Interface variants of a nanobody against a bacterial HTH hxlR-type protein

The target is a bacterial HTH hxlR-type domain-containing protein.

Target sequence: MEYSKDQFNCPVEATLFLIGGKYKPLILWYLIEKPLHYMELQRMIPKATPKMLSQQLHDLEECGMLHREVIPAKPPRTLYSLTRFGRSVIPVLDAMCDWGADFLDGLDIQPPCCTKKPAGEP

Starting nanobody, numbered sequentially and not by an antibody scheme: QVQLQESGGGLVQPGGSLRLSCAASGFTDDDYTMSWVRQAPGEGREWVSSIYSDEGTTFYAKSVKGRFTIARDNVKNTLYLLMDSLKSDDTAVYYCAKYTWTSDGYEESWGQGTQVTVSS

Co-folded model of the target and the binder:
Amino acid sequence: MEYSKDQFNCPVEATLFLIGGKYKPLILWYLIEKPLHYMELQRMIPKATPKMLSQQLHDLEECGMLHREVIPAKPPRTLYSLTRFGRSVIPVLDAMCDWGADFLDGLDIQPPCCTKKPAGEP
Amino acid sequence: QVQLQESGGGLVQPGGSLRLSCAASGFTDDDYTMSWVRQAPGEGREWVSSIYSDEGTTFYAKSVKGRFTIARDNVKNTLYLLMDSLKSDDTAVYYCAKYTWTSDGYEESWGQGTQVTVSS
């Protein structure tokens, strides 16, 4: 990935360029534990349309944050995992989660992503 | 074939400590992740902590950060979870998992789990 000298006016702008978007931080967040197949990510982010999810996965792969591996099967399955570069962003994701949790606590809201999965989940 | 076996679980009072161990097969893999995942009765699985093969980078779920420590002994090929300041909410079966990328693709191994019970 190449970047021009004048592309970013602020370091925050560079961060947004790489992980900005409606679902990119969530994709990275869910991949912290283990690699996930496309359908697993879709189930974890049900509000994302397939087009939006696919585009944001592609963008993260192109900027070097994800590995994508096509598993031979019928139909083929795609497996996503964090690269070393992608893992370097986790402290930012932690900060986002901390701030978001405090915000939601002030509203007395408990999001499903912070609750346990139904029985039968892996 | 990778085999994982957890041990070190038990009954402990709130505020107590435990050390879980996960003995792994004697393989050296270049690209892997090892994780602790727990499951309380009637609940789904909850990720607890991960350690990556690269520089031993560690990550923790918010619910355990500052109280739990993940570590790996490469000589013994053993993964540890040091649990301090235990709470009743930590009661669960704790599983060890290893996620490995090989030339044949992605492989996933799980132990059988060890019970941790925190009660007065």
């Amino acid at each position: 990935m190449e970047y021009s000298k004048d592309q970013f006016n602020c370091p925050v702008e560079a961060t947004l360029f790489l992980i900005g978007g409606k679902y990119k931080p969530l994709i990275l967040w869910y991949l912290i534990e283990k690699p996930l197949h496309y359908m697993e990510l879709q189930r974890m982010i049900p509000k994302a349309t397939p087009k939006m999810l696919s585009q944001q996965l592609h963008d993260l792969e192109e900027c070097g944050m994800l590995h994508r591996e096509v598993i031979p099967a019928k139909p083929p399955r795609t497996l996503y995992s964090l690269t070393r570069f992608g893992r370097s962003v986790i402290p930012v994701l932690d900060a986002m989660c901390d701030w978001g949790a405090d915000f939601l606590d002030g509203l007395d809201i408990q999001p499903p992503c912070c609750t346990k999965k139904p029985a039968g989940e892996p | 074939q990778v085999q994982l076996q957890e041990s070190g679980g038990g009954l402990v009072q709130p505020g107590g400590s435990l050390r879980l161990s996960c003995a792994a097969s004697g393989f050296t893999d270049d690209d892997y992740t090892m994780s602790w995942v727990r499951q309380a009765p009637g609940e789904g699985r909850e990720w607890v902590s991960s350690i990556y093969s690269d520089e031993g980078t560690t990550f923790y779920a918010k619910s355990v950060k500052g109280r739990f420590t993940i570590a790996r002994d490469n000589v013994k090929n053993t993964l540890y979870l040091l649990m301090d300041s235990l709470k009743s909410d930590d009661t669960a079966v704790y599983y060890c998992a290893k996620y490995t990328w090989t030339s044949d693709g992605y492989e996933e191994s799980w132990g059988q789990g060890t019970q941790v019970t925190v009660s007065s």

The structures and binding effects described here may be plausible, but all are computed and none is measured.

1. Changing the binder's tyrosine 106 to lysine is predicted to make it far less sticky than the starting design, our reference. In the reference, this CDR3 ring lies against the target's Pro35 and Leu79. The mutant cannot be placed reliably on the target, so its contacts are unknown, but a flexible, charged chain is probably a poor substitute for a ring on this nonpolar patch.

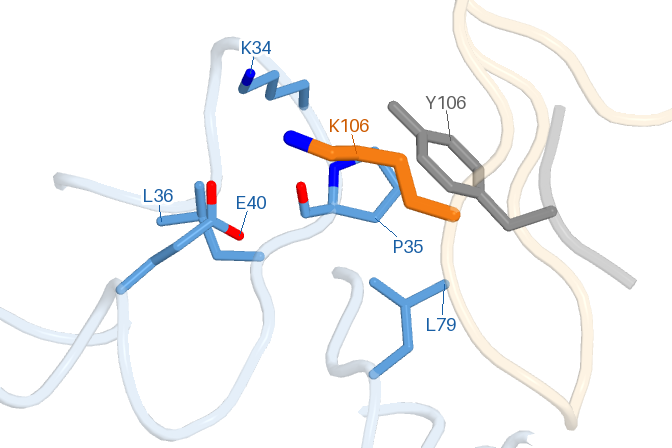
Tyrosine 106 to lysine is overlaid on the reference pose near target Lys34, Pro35 and Leu79, with the old side chain gray, the new one orange and target residues blue. These views use one predicted model apiece and draw its polar contacts as dashes; the text goes by what most predictions agree on, which may be fewer bonds.

2. After two binder replacements, serine 35 to tyrosine and glutamate 55 to methionine, the modelled interface is much less stable. In the reference, Ser35 in CDR1 hydrogen-bonds to the backbone of target Glu33, and Glu55 in CDR2 forms a salt bridge with target Arg84. The mutant has no dependable pose. Tyrosine may crowd a small site and methionine gives up a charge, but this pair cannot separate the two effects.

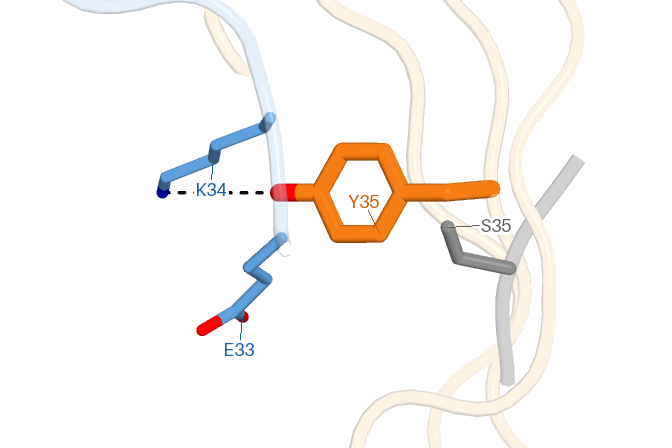
Serine 35 to tyrosine is shown beside target Glu33 and Lys34.

3. Following the replacement of tyrosine 99 with tryptophan, the nanobody is expected to bind far less tightly. Its Tyr99, in CDR3, hydrogen-bonds to target Glu33 while resting against Glu33, Lys34 and Pro35. No trustworthy arrangement emerges for the mutant. Tryptophan is also aromatic, but it is larger and lacks the hydroxyl, so it may fail to reproduce both the fit and the bond.

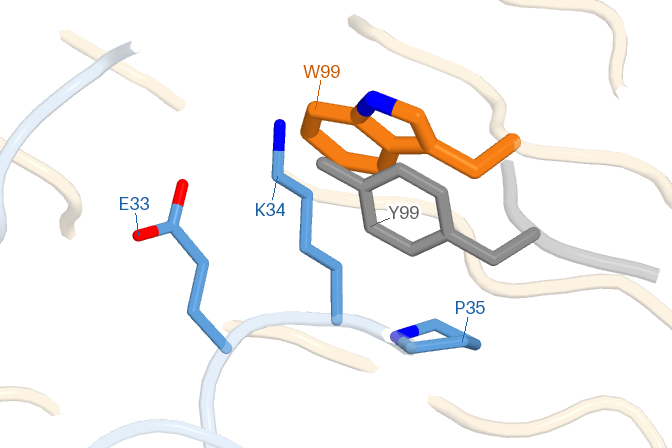
Tyrosine 99 to tryptophan is shown with target Glu33, Lys34 and Pro35.

4. Introduced into the reference, tyrosine 99 to isoleucine and tyrosine 106 to histidine produce a large predicted loss in binding. Both original CDR3 rings touch target Pro35, and where their replacements would sit is uncertain. Isoleucine has no side-chain group to bond with target Glu33, and histidine offers target Leu79 a smaller, more polar ring. Either could contribute.

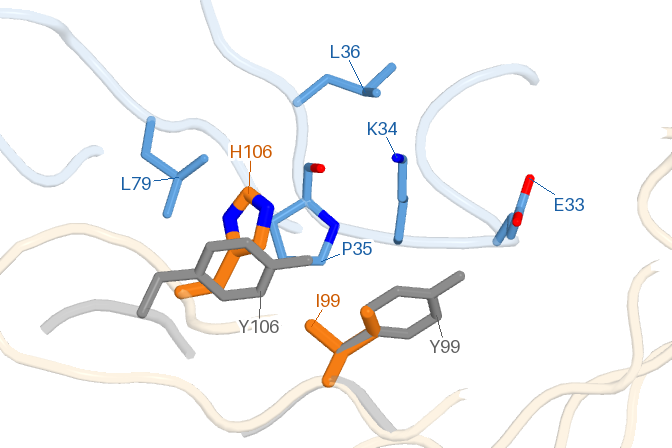
Tyrosine 99 to isoleucine and tyrosine 106 to histidine are overlaid on the reference pose near target Glu33, Pro35 and Leu79.

5. Predicted affinity for the binder's tyrosine 52 to glutamate is compromised. In the reference, this CDR2 tyrosine hydrogen-bonds to the backbone of target Ile32 and leans on target Arg87. An acid near arginine sounds attractive, yet the mutant has no well-defined binding mode. A possible charge pair apparently does not repay the loss of the ring and its hydrogen bond.

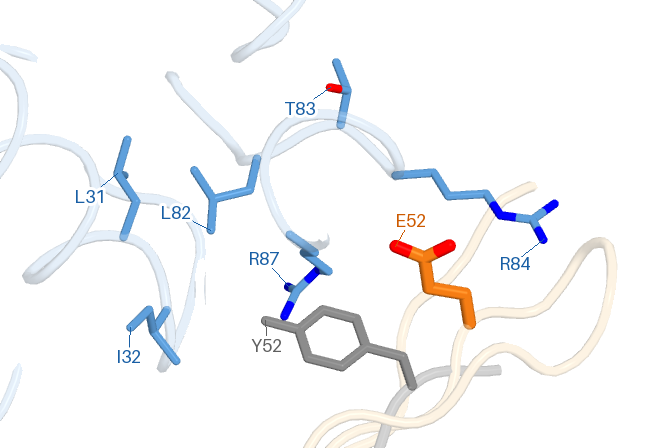
Tyrosine 52 to glutamate is shown among target Leu31, Ile32, Arg84 and Arg87.

6. Changing tyrosine 99 to tryptophan and aspartate 104 to glycine renders the binder far less sticky in the prediction. Its Asp104, in CDR3, has no persistent target contact, and the mutant's placement is unresolved. Since Trp99 alone does similar damage in mutant 3, disturbing the contacts with target Glu33 through Pro35 could explain the result. Glycine brings no evident rescue.

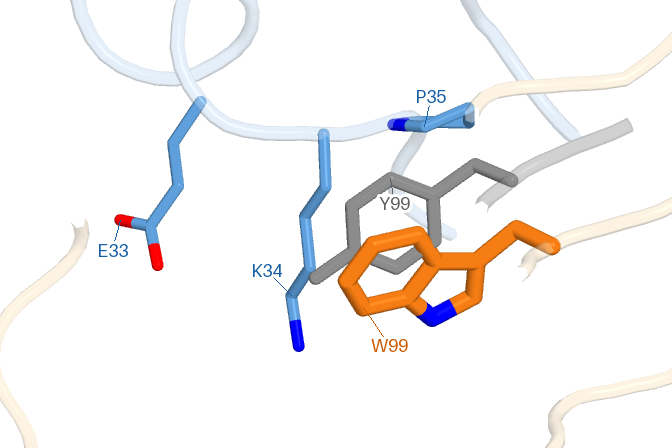
Target Glu33, Lys34 and Pro35 appear beside tyrosine 99 to tryptophan.

7. With the binder's tyrosine 106 changed to phenylalanine, the modelled interface is about as stable as before. Phenylalanine covers target Pro35 and Leu79 just as tyrosine does, suggesting that the ring matters more than its hydroxyl. Elsewhere, binder Tyr32 gains contacts with target Pro35 and Leu82, and binder Arg45 makes a backbone hydrogen bond with target Lys117, while binder Ser35 loses its bond to target Glu33. With no net advantage, the starting design remains the reference.

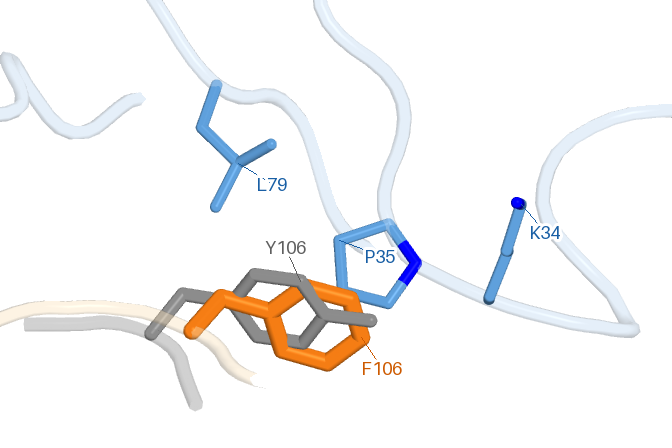
Tyrosine 106 to phenylalanine is shown with target Lys34, Pro35 and Leu79.

8. Following serine 35 to tyrosine and tyrosine 99 to threonine, the nanobody is predicted to bind much less tightly. Both original binder residues hydrogen-bond to target Glu33, and the mutant yields no reliable structure of the complex. Adding bulk at one position while removing it at the other may spoil the fit around that glutamate.

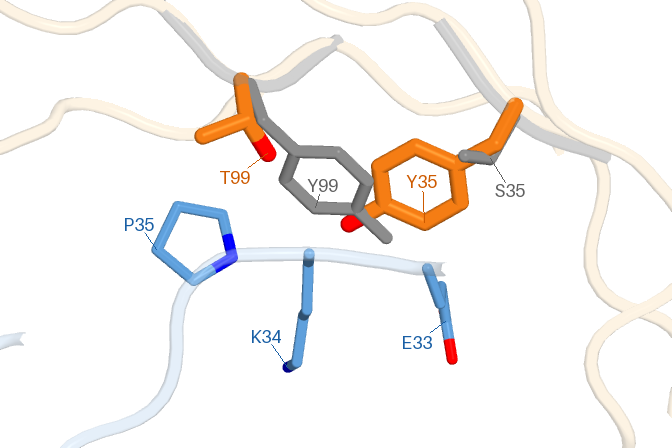
Serine 35 to tyrosine and tyrosine 99 to threonine are overlaid on the reference pose beside target Glu33, Lys34 and Pro35.

9. Placed in the reference, tyrosine 52 to isoleucine and glutamate 55 to aspartate produce a computed loss in binding. The original residues engage target Ile32, Arg87 and Arg84, but the new contacts cannot be assigned. Aspartate keeps the negative charge, whereas isoleucine lacks both ring and hydroxyl. That makes position 52 the likelier cause, although the pair does not prove it.

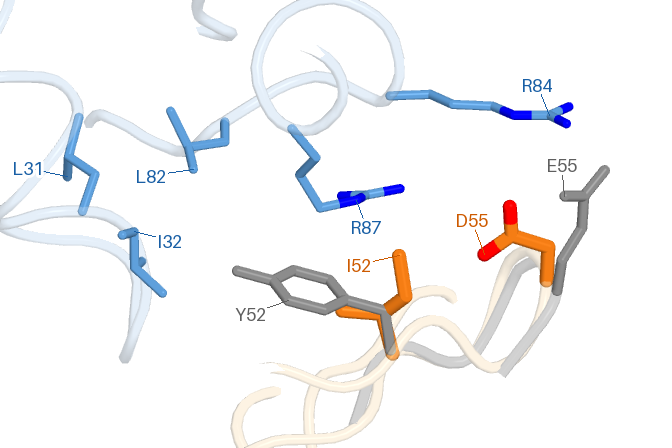
Tyrosine 52 to isoleucine and glutamate 55 to aspartate are overlaid on the reference pose near target Ile32, Arg84 and Arg87.

10. Predicted affinity is severely compromised by changing the binder's serine 50 to aspartate and tyrosine 99 to asparagine. In the reference, Ser50 in CDR2 only grazes target Ile32 and Glu33, while Tyr99 spans target Glu33 through Pro35. With no credible mutant pose, we can only infer that aspartate might repel Glu33 and that asparagine is too small to stand in for the ring.

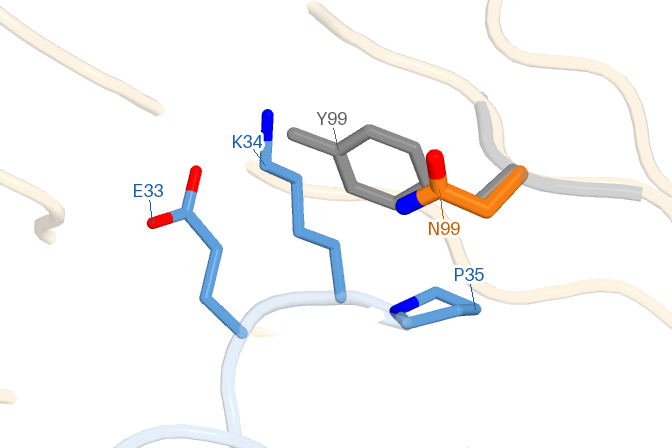
Tyrosine 99 to asparagine is overlaid on the reference pose with target Glu33, Lys34 and Pro35.

11. Serine 50 to glycine, on its own, is predicted to leave the binder far less sticky. The serine's faint contact with target Ile32 and Glu33 does not explain so large an effect, and the mutant cannot be positioned with confidence. Glycine may loosen the backbone at the base of CDR2.

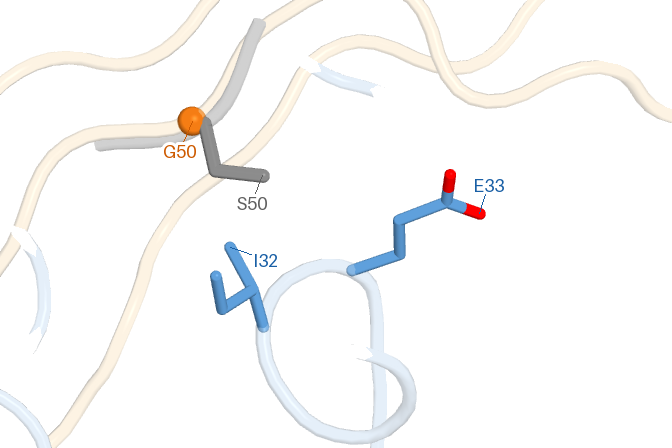
Serine 50 to glycine is shown next to target Ile32 and Glu33.

12. After the binder's aspartate 54 changes to glutamate, the modelled interface is more stable. Asp54, in CDR2, forms a salt bridge with target Arg87, whereas Glu54 pairs with both Arg84 and Arg87 and also lies against Arg84. The extra methylene plausibly gives the same charge a better reach. Binder Phe59 also gains contact with target Arg87, while binder Trp101 loses its contact with target Ser81. This mutant becomes the reference.

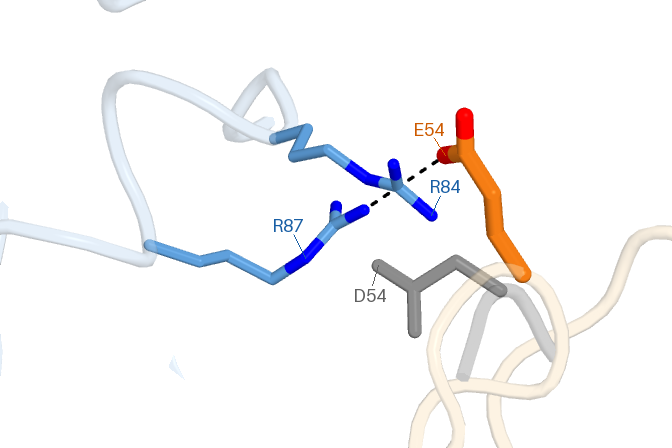
Aspartate 54 to glutamate is shown with target Arg84 and Arg87.

13. Following glutamate 55 to methionine, the nanobody is expected to bind less tightly. In the new reference, its Glu55 forms salt bridges with target Arg84 and Arg87, but methionine merely brushes Arg84. New contacts from binder Arg45 and Trp47 to target Ala119 and Lys117, respectively, apparently cannot offset the missing charge. The larger loss in mutant 2 hints that Tyr35 adds harm there, though the references differ.

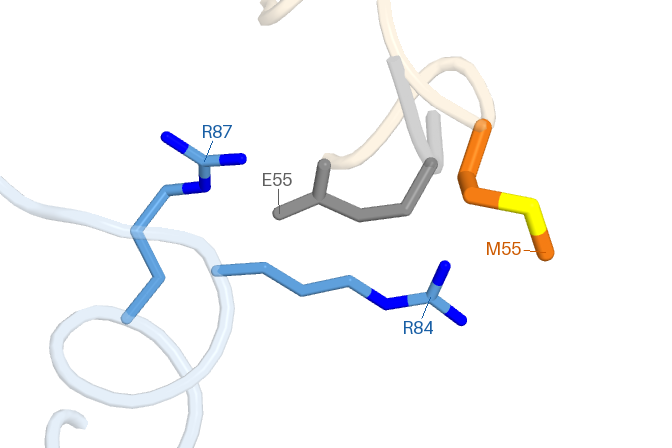
Glutamate 55 to methionine is shown beside target Arg84 and Arg87.

14. Introduced into the reference, glutamate 54 to aspartate and glutamate 55 to tyrosine produce a predicted loss in binding. Binder Asp54 keeps the salt bridges to target Arg84 and Arg87 here, but Tyr55 trades that position's bridges for a hydrogen bond and packing with Arg84. The contacts with target Lys117 and Ala119 appear again. Lost charge at 55 would fit mutant 13, although undoing the favorable replacement at 54 may also count.

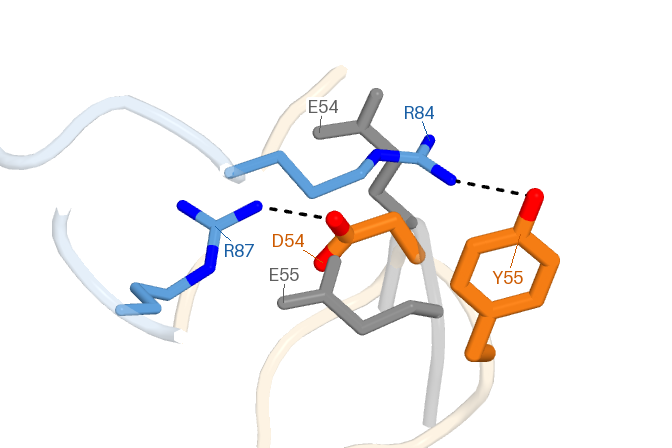
Glutamate 54 to aspartate and glutamate 55 to tyrosine are shown with target Arg84 and Arg87.

15. Predicted affinity is improved by changing the binder's glutamate 55 to aspartate and threonine 57 to serine. Asp55 bridges only to target Arg87, where glutamate reaches both arginines, and Ser57 lightly touches Arg87, where threonine has no lasting contact. These CDR2 contacts do not explain the gain. A wider adjustment may help, since binder Val37, Trp47 and Ala61 now meet target Glu33, Trp29 and Thr115, respectively. Both replacements join Glu54 in the reference.

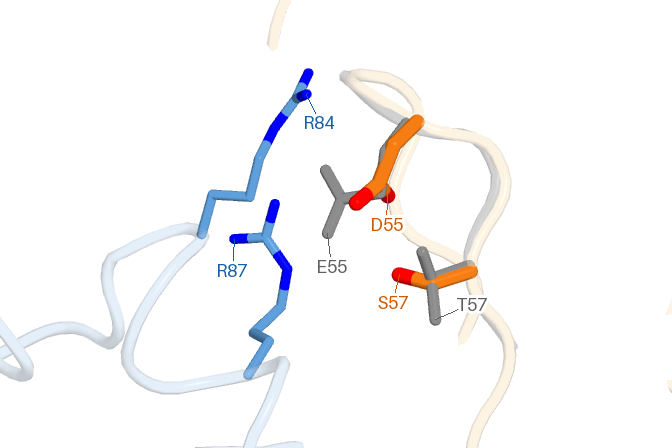
Glutamate 55 to aspartate and threonine 57 to serine are shown near target Arg84 and Arg87.

16. Threonine 33 to isoleucine and aspartate 104 to serine render the binder stickier in the prediction. Its Thr33, in CDR1, skims target Ile32 and Glu33, whereas Ile33 settles against target Pro35, a suitable nonpolar partner. Position 104 has no stable contact before or after, but an indirect contribution cannot be excluded. Binder Tyr52 gains a hydrogen bond to the backbone of target Leu31, and binder Lys62 and Trp110 meet target Cys114 and Pro122. Meanwhile, binder Arg45 loses its backbone bond to target Lys117, and binder Trp47 leaves target Trp29 and Thr115. Both replacements are carried into the reference.

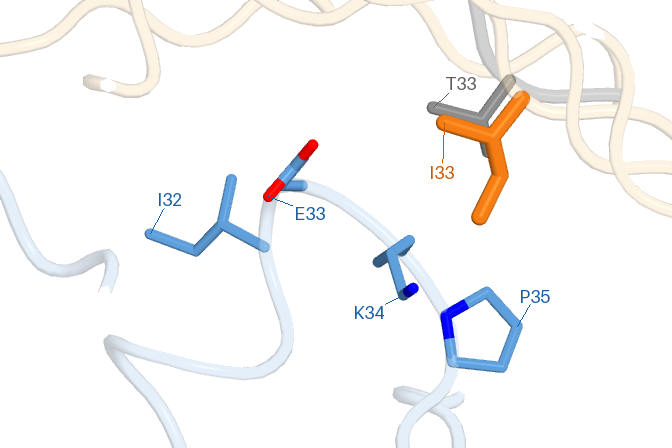
Threonine 33 to isoleucine is shown with target Ile32, Glu33, Lys34 and Pro35.

17. After the binder's tyrosine 52 changes to phenylalanine and aspartate 55 to threonine, the modelled interface is far less stable. In the current reference, Tyr52 hydrogen-bonds to the backbone of target Leu31 and Ile32, and Asp55 pairs with both target Arg84 and Arg87. The mutant's geometry is uncertain, but it lacks both the hydroxyl and the charge, and either loss could matter. Neither replacement is kept.

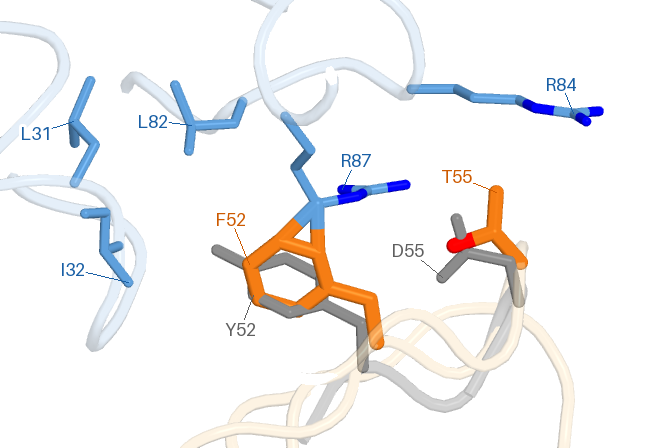
Tyrosine 52 to phenylalanine and aspartate 55 to threonine are shown among target Leu31, Ile32, Arg84 and Arg87.

The best design overall is mutant 16, which differs from the start by Ile33, Glu54, Asp55, Ser57 and Ser104. It is predicted to bind far better than the starting design, and its interface is modelled with confidence.

Final sequence: QVQLQESGGGLVQPGGSLRLSCAASGFTDDDYIMSWVRQAPGEGREWVSSIYSEDGSTFYAKSVKGRFTIARDNVKNTLYLLMDSLKSDDTAVYYCAKYTWTSSGYEESWGQGTQVTVSS

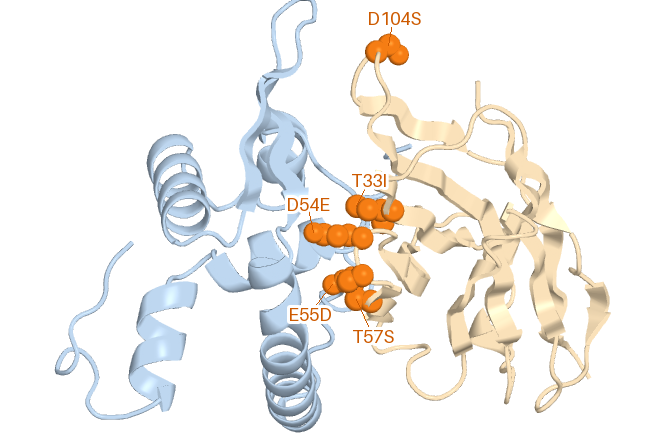
The whole final complex shows the target in pale blue and the binder in pale orange, with side chains that differ from the start as orange spheres.

Against the target's stretch from Leu31 to Pro35, the predictions favor fitted rings and well-placed hydrogen bonds. On the binder, that means tyrosine at 52 and 99, tyrosine or phenylalanine at 106, and serine at 35 and 50. Isoleucine at 33 appears to suit target Pro35, although the evidence for binder positions 33 and 35 comes only from paired replacements.

Opposite target Arg84 and Arg87, the predictions favor acids at binder positions 54 and 55, with Glu54, Asp55 and Ser57 the best combination tried. Untested binder residues complete the modelled interface: Trp47, Phe59 and Trp101 supply aromatic packing, while Lys62, Lys65 and Glu108 pair with target Asp98, Asp94 and Lys34, respectively.

The predictions disfavor removing the binder's charge at 55, putting lysine at 106 or glycine at 50, and probably adding bulk at 35. They also disfavor every mutant tried that gives up Tyr52 or Tyr99, even for another aromatic residue.